The target is an AAA ATPase central domain protein from Bacteroidota.

Target sequence: MNFKINSNRILFHGPAGGEKKQTVALLGKELGREVHQVELSKVISKYIGETEKNLKRLFAEAEEKGWILFFDEADALFGKRTEIKDAHDKYANQEVSCLLQLMDTHKGMVILATKKKSNIDTAFVRRFNSVLKF

Starting binder sequence: MTEEERLIKKKIRQYKEEFKKFVKDNIELIKKDPELSEEERKRRIAEATSGQAIAYVIIKLKVKYGFEKYKKELQ

The two are predicted to dock like this:
């Protein structure tokens, strides 16, 4: 079955243990799509604007190649405990906004995984079309 | 039907009901949000409902994988 997905922003939440990653791998086989796991630490930069450029390039490549993008470590980027006290905290919030905008306009499928839904800002959670407990 | 098959069906039903509740609750929040334009409200409701088919596929895969992993651990 070919899914015409008008809603392609999916949140997985639940304990660590590999089940989420393996389910995404099985979904890729079911849909005939390659799964590209994103390590946020490799995308994030200390320099102004480089993270946004890296994310834009990643989403463009994923759209061109028809990938399922899987963010297995969303807790580290989207935690509620960040206070804006210095430049790093300021840019972390800017990076979240950039990711949300890219997800909203992305034509492919994006899956984010987190340990607990409550660790993520509720405004962010509402951007997902499907939220599944693991 | 086997006990394994019964447990798989029960788990799938449980997760489908949880997802149905999520969709219903989300739509109610969207309808009541005074900050949304009528066009944005309509778009967000459409997005909330269109994700159901893929969510059901994911639920089936998740449950079946969970049982396959359990069986391997018993060997």
């Amino acid at each position: 079955m070919n899914f015409k997905i008008n809603s392609n922003r999916i949140l997985f939440h639940g304990p660590a243990g590999g089940e989420k990653k393996q389910t995404v791998a099985l979904l890729g086989k079911e849909l005939g799509r390659e799964v590209h796991q994103v390590e946020l630490s490799k995308v994030i930069s200390k320099y102004i604007g480089e993270t946004e450029k890296n994310l834009k390039r990643l989403f463009a490549e994923a759209e061109e190649k028809g990938w399922i993008l899987f963010f297995d470590e969303a807790d580290a980027l989207f935690g509620k405990r960040t206070e804006i006290k210095d430049a790093h905290d300021k840019y972390a919030n800017q990076e979240v906004s950039c990711l949300l905008q890219l997800m909203d306009t992305h034509k492919g499928m994006v899956i984010l995984a987190t340990k607990k839904k409550s660790n993520i800002d509720t405004a962010f959670v509402r951007r997902f079309n499907s939220v599944l407990k693991f | 039907m086997t006990e394994e098959e019964r447990l798989i069906k029960k788990k799938i039903r449980q997760y489908k009901e949880e997802f149905k509740k999520f969709v219903k609750d989300n739509i109610e929040l969207i309808k009541k949000d005074p900050e949304l334009s009528e066009e944005e409200r309509k778009r967000r409701i459409a997005e909330a409902t269109s994700g159901q088919a893929i969510a059901y596929v994911i639920i089936k895969l998740k449950v079946k994988y969970g049982f396959e992993k359990y069986k391997k651990e018993l060997q």

All structures and outcomes here are computed, not measured, and reflect how a model rates each interface.

## Design 1: positions 59, 62 and 65

Ile59→Leu, Lys62→Val and Tyr65→Asp, all in the binder's second helix, score far below the starting sequence, which remains the parent. The model cannot place this variant reliably, so we have only the old contacts to go on. Ile59 rests on the target's Leu132, Lys62 lies against target Phe134 and forms a salt bridge with target Glu19, and Tyr65 covers the target's Glu19, Gln22 and Leu26. Removing a positive charge and adding a negative one beside Glu19 is a plausible cause.

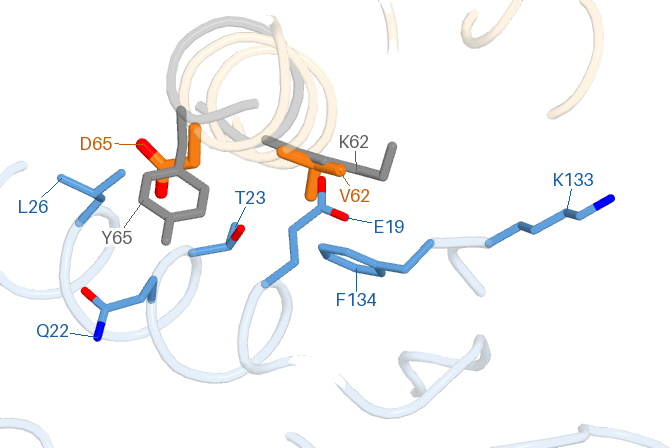
Lys62→Val and Tyr65→Asp overlaid on the parent's pose near target Glu19, Gln22, Leu26 and Phe134, with old side chains gray, new ones orange and target residues blue. Each close-up shows one of several predicted models, with close polar atoms joined by dashes; the text counts only contacts that most of the models share.

## Design 2: positions 35, 51 and 52

Glu35→Asn, Gly51→Ala and Gln52→Glu are predicted to weaken binding severely, and the parent stands. Again no dependable complex emerges. Glu35, in a binder loop, and Gln52 have no consistent target partner, but Gly51 makes a backbone hydrogen bond with Ser130 on a target strand. I suspect so close an approach leaves no room for a methyl group, though the alanine is not tested alone.

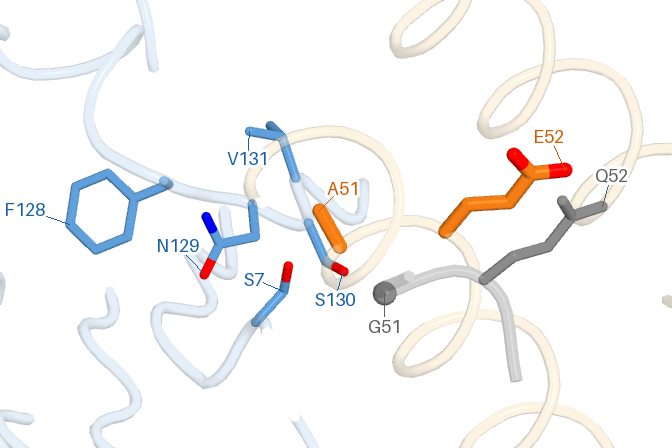
Gly51→Ala and Gln52→Glu superimposed on the parent's pose beside target Asn129, Ser130 and Val131.

## Design 3: positions 19 and 70

The pair Phe19→Tyr and Tyr70→Lys is computed to be favorable, and both changes enter the parent sequence. Phe19, in the binder's first helix, lies against target Ser130 and Leu132. Tyrosine keeps the Leu132 contact and adds a hydroxyl suited to a partly polar strand, while binder Ala55 now also meets Leu132. Neither residue at position 70 engages the target, so position 19 is the likelier source of the gain, without being proven so.

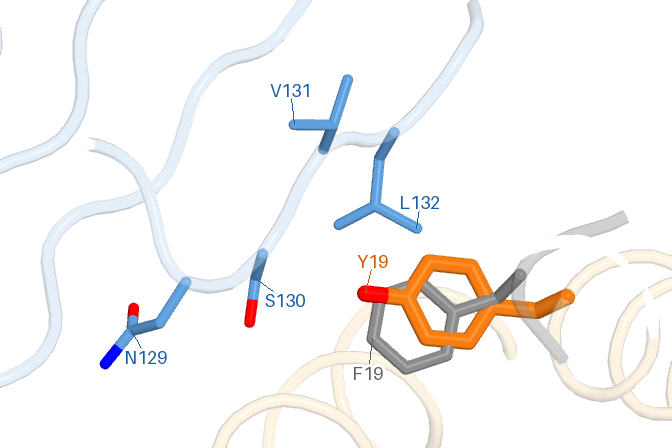
Phe19→Tyr beside target Ser130, Val131 and Leu132.

## Design 4: position 62

On its own, Lys62→Ala is predicted to diminish binding, so lysine stays. In this parent it reaches target Glu19 and Phe134 and hydrogen bonds to the backbone of target Lys133. Alanine retains only Phe134. The loss probably reflects the missing reach and polar tip, which let lysine serve both a hydrophobic ring and nearby oxygen atoms.

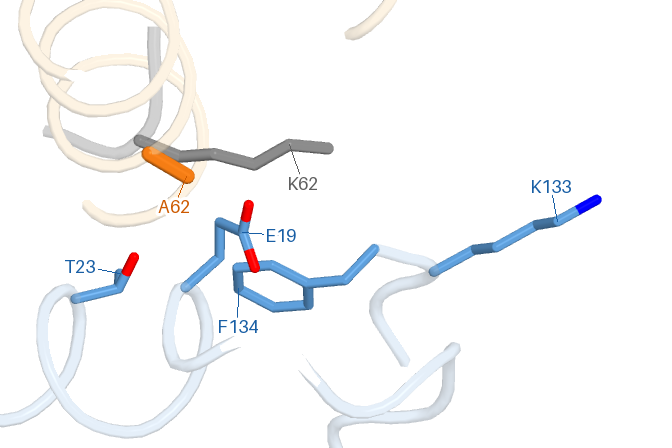
Lys62→Ala with target Glu19, Lys133 and Phe134.

## Design 5: position 22

Phe22→Trp scores above the parent sequence and is carried forward. Phenylalanine at this first-helix position contacts only the target's Val131, whereas the larger indole spans Ser130 as well. Broader coverage of that strand is the natural explanation, and it apparently outweighs binder Arg43 now sitting near the like-charged target Arg9.

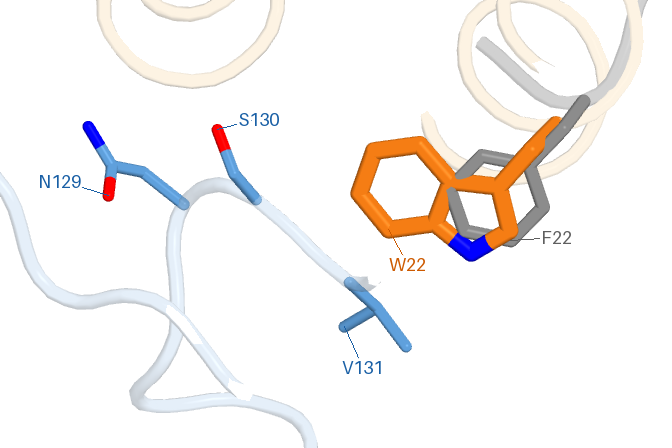
Phe22→Trp next to target Ser130 and Val131.

## Design 6: position 61

With Leu61→Phe, predicted binding weakens sharply, and the change is dropped. Leucine nestles against Leu26 and Leu27 on a target helix. Phenylalanine keeps both and extends to target Glu30, so no lost contact accounts for the result. Perhaps the rigid ring fits poorly between the helices, or sits badly beside a carboxylate.

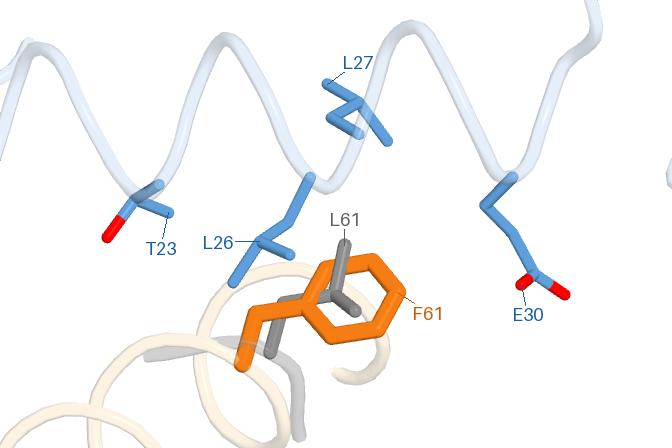
Leu61→Phe against target Leu26, Leu27 and Glu30.

## Design 7: positions 48, 49 and 62

Together, Ala48→Val, Thr49→Ile and Lys62→Ala leave predicted binding essentially unchanged, and the parent is retained. Binder position 48 only grazes target Asn129 with either side chain, and position 49 has no regular partner. Ala62 keeps the lysine's contact with target Phe134 and adds Thr23. Since this alanine was unfavorable in design 4, the other two changes may be compensating, although the parent has also gained Trp22 since then.

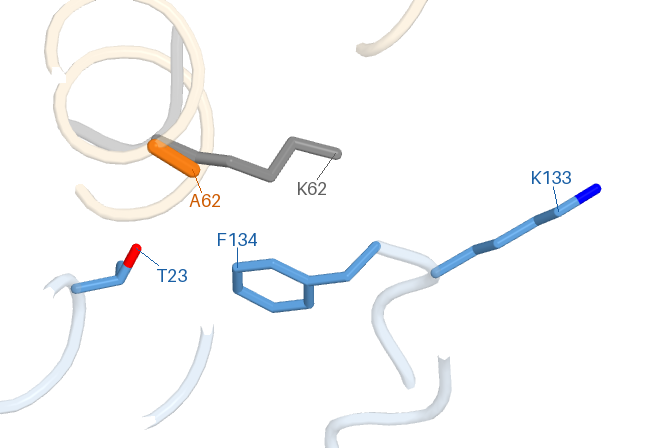
Lys62→Ala with target Thr23, Lys133 and Phe134.

## Design 8: positions 47 and 58

Glu47→His with Ile58→Met is computed to be strongly unfavorable, and neither is kept. Glu47 forms a salt bridge with target Arg9 and leans on Asn129, while histidine merely brushes these and Phe128. Ile58 sits in a hydrophobic patch made of the target's Ile10, Phe12, Leu27 and Leu132, and methionine trades Ile10 for Thr23.

Elsewhere, binder Tyr19 loses Leu132 and the hydrogen bond it makes to Ser130 in this parent, and Trp22 also leaves Ser130. Either the broken charge pair or the altered packing could be shifting the binder.

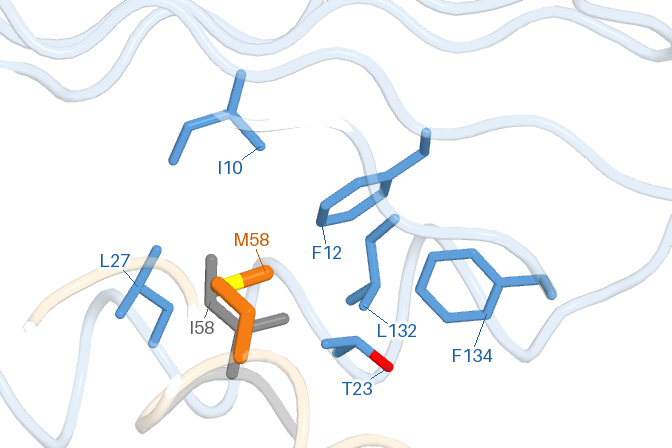
Ile58→Met among target Ile10, Phe12, Thr23, Leu27 and Leu132.

## Design 9: positions 48, 49 and 64

Ala48→Val, Thr49→Ile and Lys64→Arg are predicted to boost binding, and all three join the parent sequence. Their own contacts do not explain it: Val48 still just skims target Asn129, and positions 49 and 64 have no lasting target contact before or after. Binder Glu47 does gain a backbone hydrogen bond with Asn129. The effect may be an indirect one on how the second helix sits, and no single change can be credited.

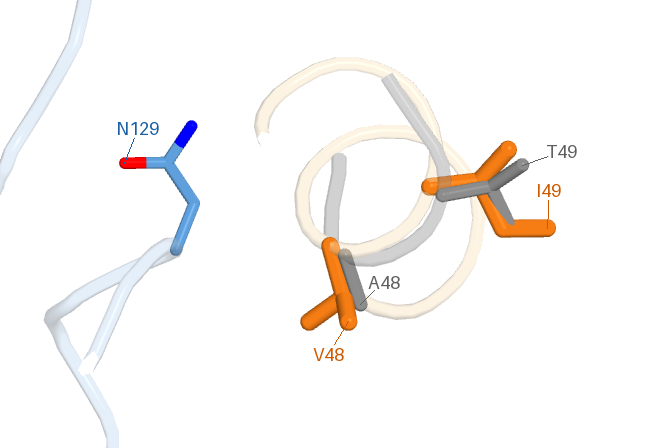
Ala48→Val and Thr49→Ile near target Asn129.

## Design 10: positions 55 and 65

Ala55→Gln and Tyr65→Gln score far below the parent sequence and are discarded. Gln55 gives up alanine's packing on target Leu132 for a hydrogen bond to the Val131 backbone. Gln65 keeps target Leu26 and hydrogen bonds to Gln22 and Thr23, but lacks tyrosine's contact with Glu19. Binder Tyr19 and Ile58 also come off Leu132, and Tyr19 loses its bond to Ser130. The new hydrogen bonds seem a poor exchange for the hydrophobic packing.

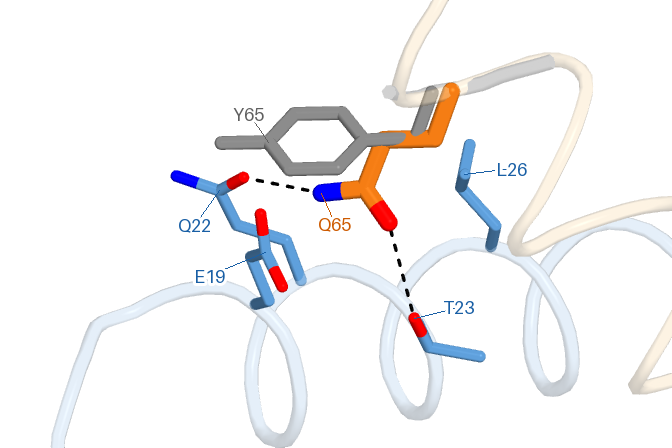
Tyr65→Gln with target Glu19, Gln22, Thr23 and Leu26.

## Design 11: positions 19, 48 and 62

Combining Tyr19→Ala, Val48→Leu and Lys62→Glu is predicted to diminish binding greatly, so the parent is unchanged. The model finds no convincing arrangement of the two chains. Alanine removes the ring and hydroxyl that engage target Leu132 and Ser130, and glutamate would put a negative charge by target Glu19. Both look costlier than replacing the peripheral Val48, but their shares cannot be separated.

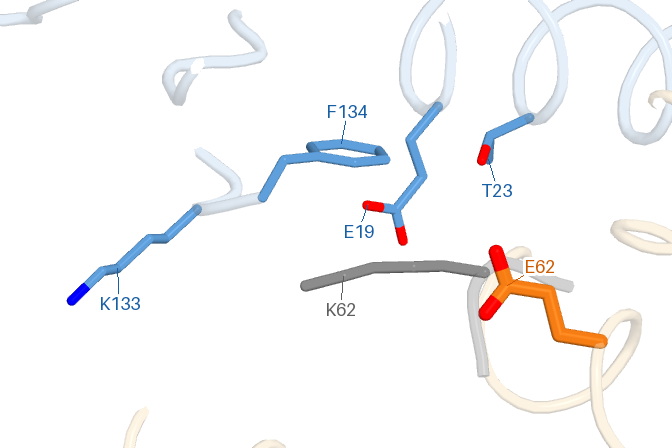
Lys62→Glu overlaid on the parent's pose near target Glu19, Lys133 and Phe134.

## Design 12: positions 48, 55 and 62

The set Val48→Ala, Ala55→His and Lys62→Phe is computed to be highly unfavorable and is not adopted. Position 48 remains at the fringe of target Asn129. His55 keeps target Leu132 and hydrogen bonds to Ser130, while Phe62 lies on Leu132 and Phe134 without lysine's links to Glu19 and Lys133.

Binder Tyr15 now reaches Leu132 and Trp22 reaches Asn129, but Tyr19 loses both its partners and Glu47 its backbone bond. As with glutamine, a larger polar residue at 55 may be displacing Tyr19.

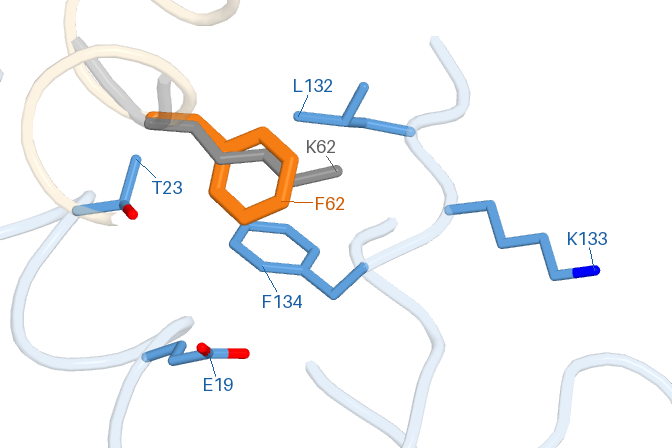
Lys62→Phe with target Glu19, Leu132, Lys133 and Phe134.

## Design 13: position 35

Glu35→Ser scores about level with the parent sequence, which keeps its glutamate. Neither side chain in this binder loop holds on to the target. The backbone bond between binder Glu47 and target Asn129 disappears at no clear cost, so that bond is probably not decisive.

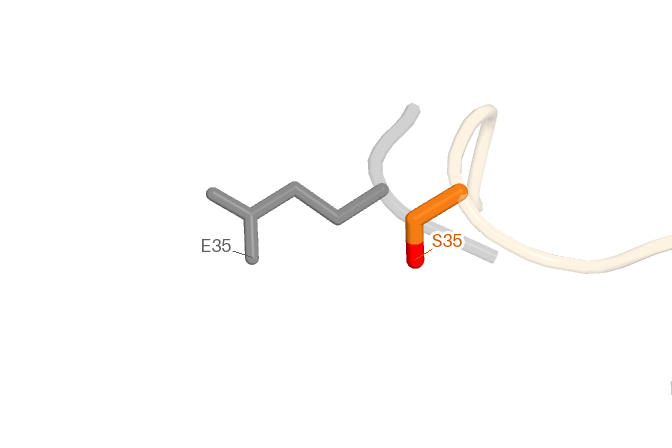
Glu35→Ser, with no target residue near enough to be drawn.

## Design 14: positions 19, 33 and 58

Tyr19→Ala, Asp33→Leu and Ile58→Leu are predicted to weaken binding, and the parent carries on. Ala19 reaches neither target Ser130 nor Leu132. Leu33 forfeits the binder loop's salt bridge with target Arg126, although binder Leu29 now rests on that arginine. Leu58 holds target Ile10, Phe12 and Leu27 but lets go of Leu132.

Binder Ala55 also leaves Leu132, Ile54 leaves target Leu31, and Glu47 loses its backbone bond. Thinner coverage of Leu132 and the lost charge pair could each contribute.

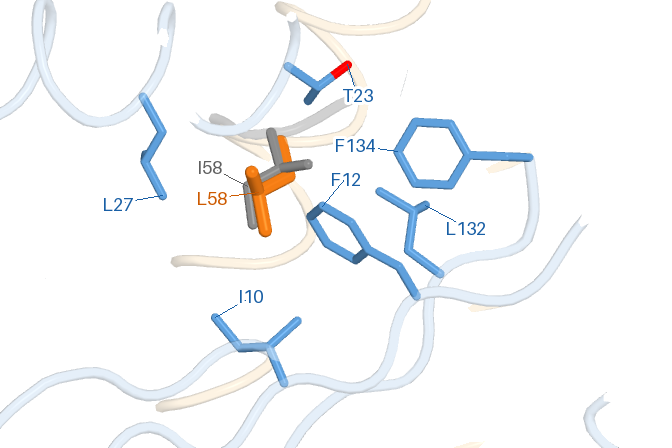
Ile58→Leu among target Ile10, Phe12, Leu27 and Leu132.

## Design 15: positions 22, 55 and 62

For Trp22→Met, Ala55→Met and Lys62→Trp, the computed effect is roughly neutral, and none is taken up. Met22 only grazes target Val131, where tryptophan covered it and Ser130. Binder Tyr19 again loses its contacts, and Glu47 its backbone bond.

However, Met55 spreads over target Ile10, Ser130 and Leu132, while Trp62 covers Leu132 and Phe134 and hydrogen bonds to Glu19. These gains plausibly offset the losses, suggesting that bulk at 55 and 62 can be tolerated when the chemistry matches.

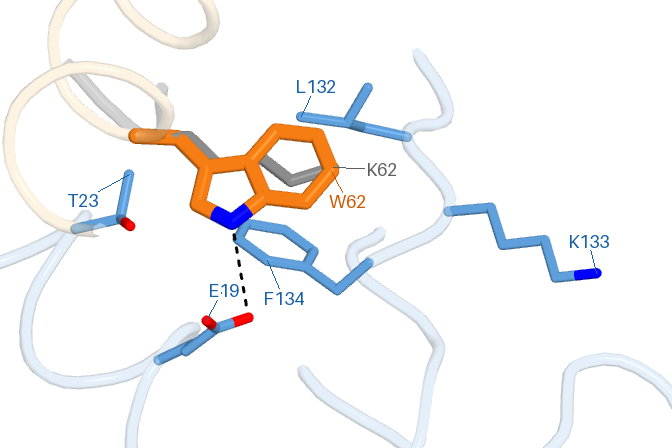
Lys62→Trp with target Glu19, Leu132 and Phe134.

## Design 16: position 19

The single change Tyr19→Ile scores far below the parent sequence and is rejected, with no reliable complex to inspect. Isoleucine cannot supply tyrosine's hydrogen bond to target Ser130 or its flat ring against Leu132. That may not be the whole story, since Ala19 still gives a complex in design 14. The branched side chain might also disturb the binder's own packing.

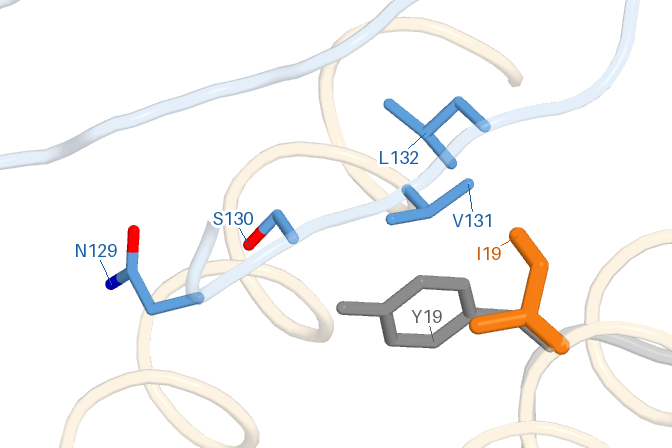
Tyr19→Ile superimposed on the parent's pose beside target Ser130, Val131 and Leu132.

## What the predictions favor

Design 9 is the best overall, scoring far above the start with a confidently modelled interface. It carries Phe19→Tyr, Phe22→Trp, Ala48→Val, Thr49→Ile, Lys64→Arg and Tyr70→Lys.

Final binder sequence: MTEEERLIKKKIRQYKEEYKKWVKDNIELIKKDPELSEEERKRRIAEVISGQAIAYVIIKLKVRYGFEKKKKELQ

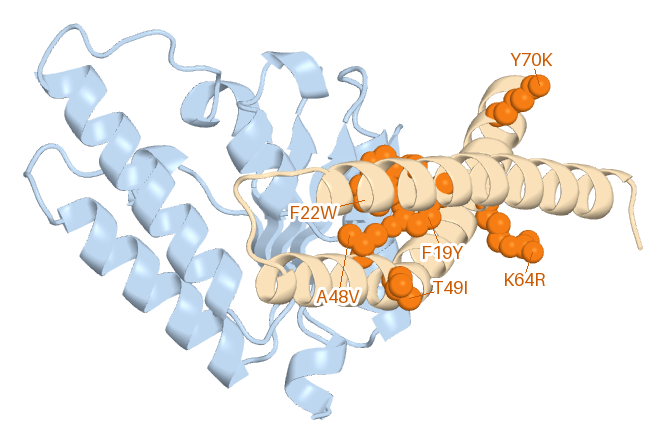
The final complex, with the target pale blue, the binder pale orange and side chains that differ from the start as orange spheres.

The predictions favor an aliphatic face on the binder's second helix. Ile54, Ala55, Ile58, Ile59 and Leu61 together cover the target's Ile10, Phe12, Leu26, Leu27 and Leu132. From the first helix, they favor aromatics along the target strand from Ser130 to Leu132: tyrosine at 19 and tryptophan at 22, the latter being the only gain traced to a single change.

Around that core, the preferred binder pairs Glu47 with target Arg9 and Asp33 with target Arg126, and keeps Gly51 close to Ser130. Position 62 is best served by a long side chain that can pack on target Phe134 and donate a hydrogen bond, as lysine does, with Tyr65 covering the neighboring target helix.

The clearest changes to avoid are isoleucine at 19 and phenylalanine at 61. On the weaker evidence of combined changes, the predictions also discourage acidic residues near target Glu19, a side chain at 51, large polar residues at 55, and anything that uncovers target Leu132 without replacing the packing.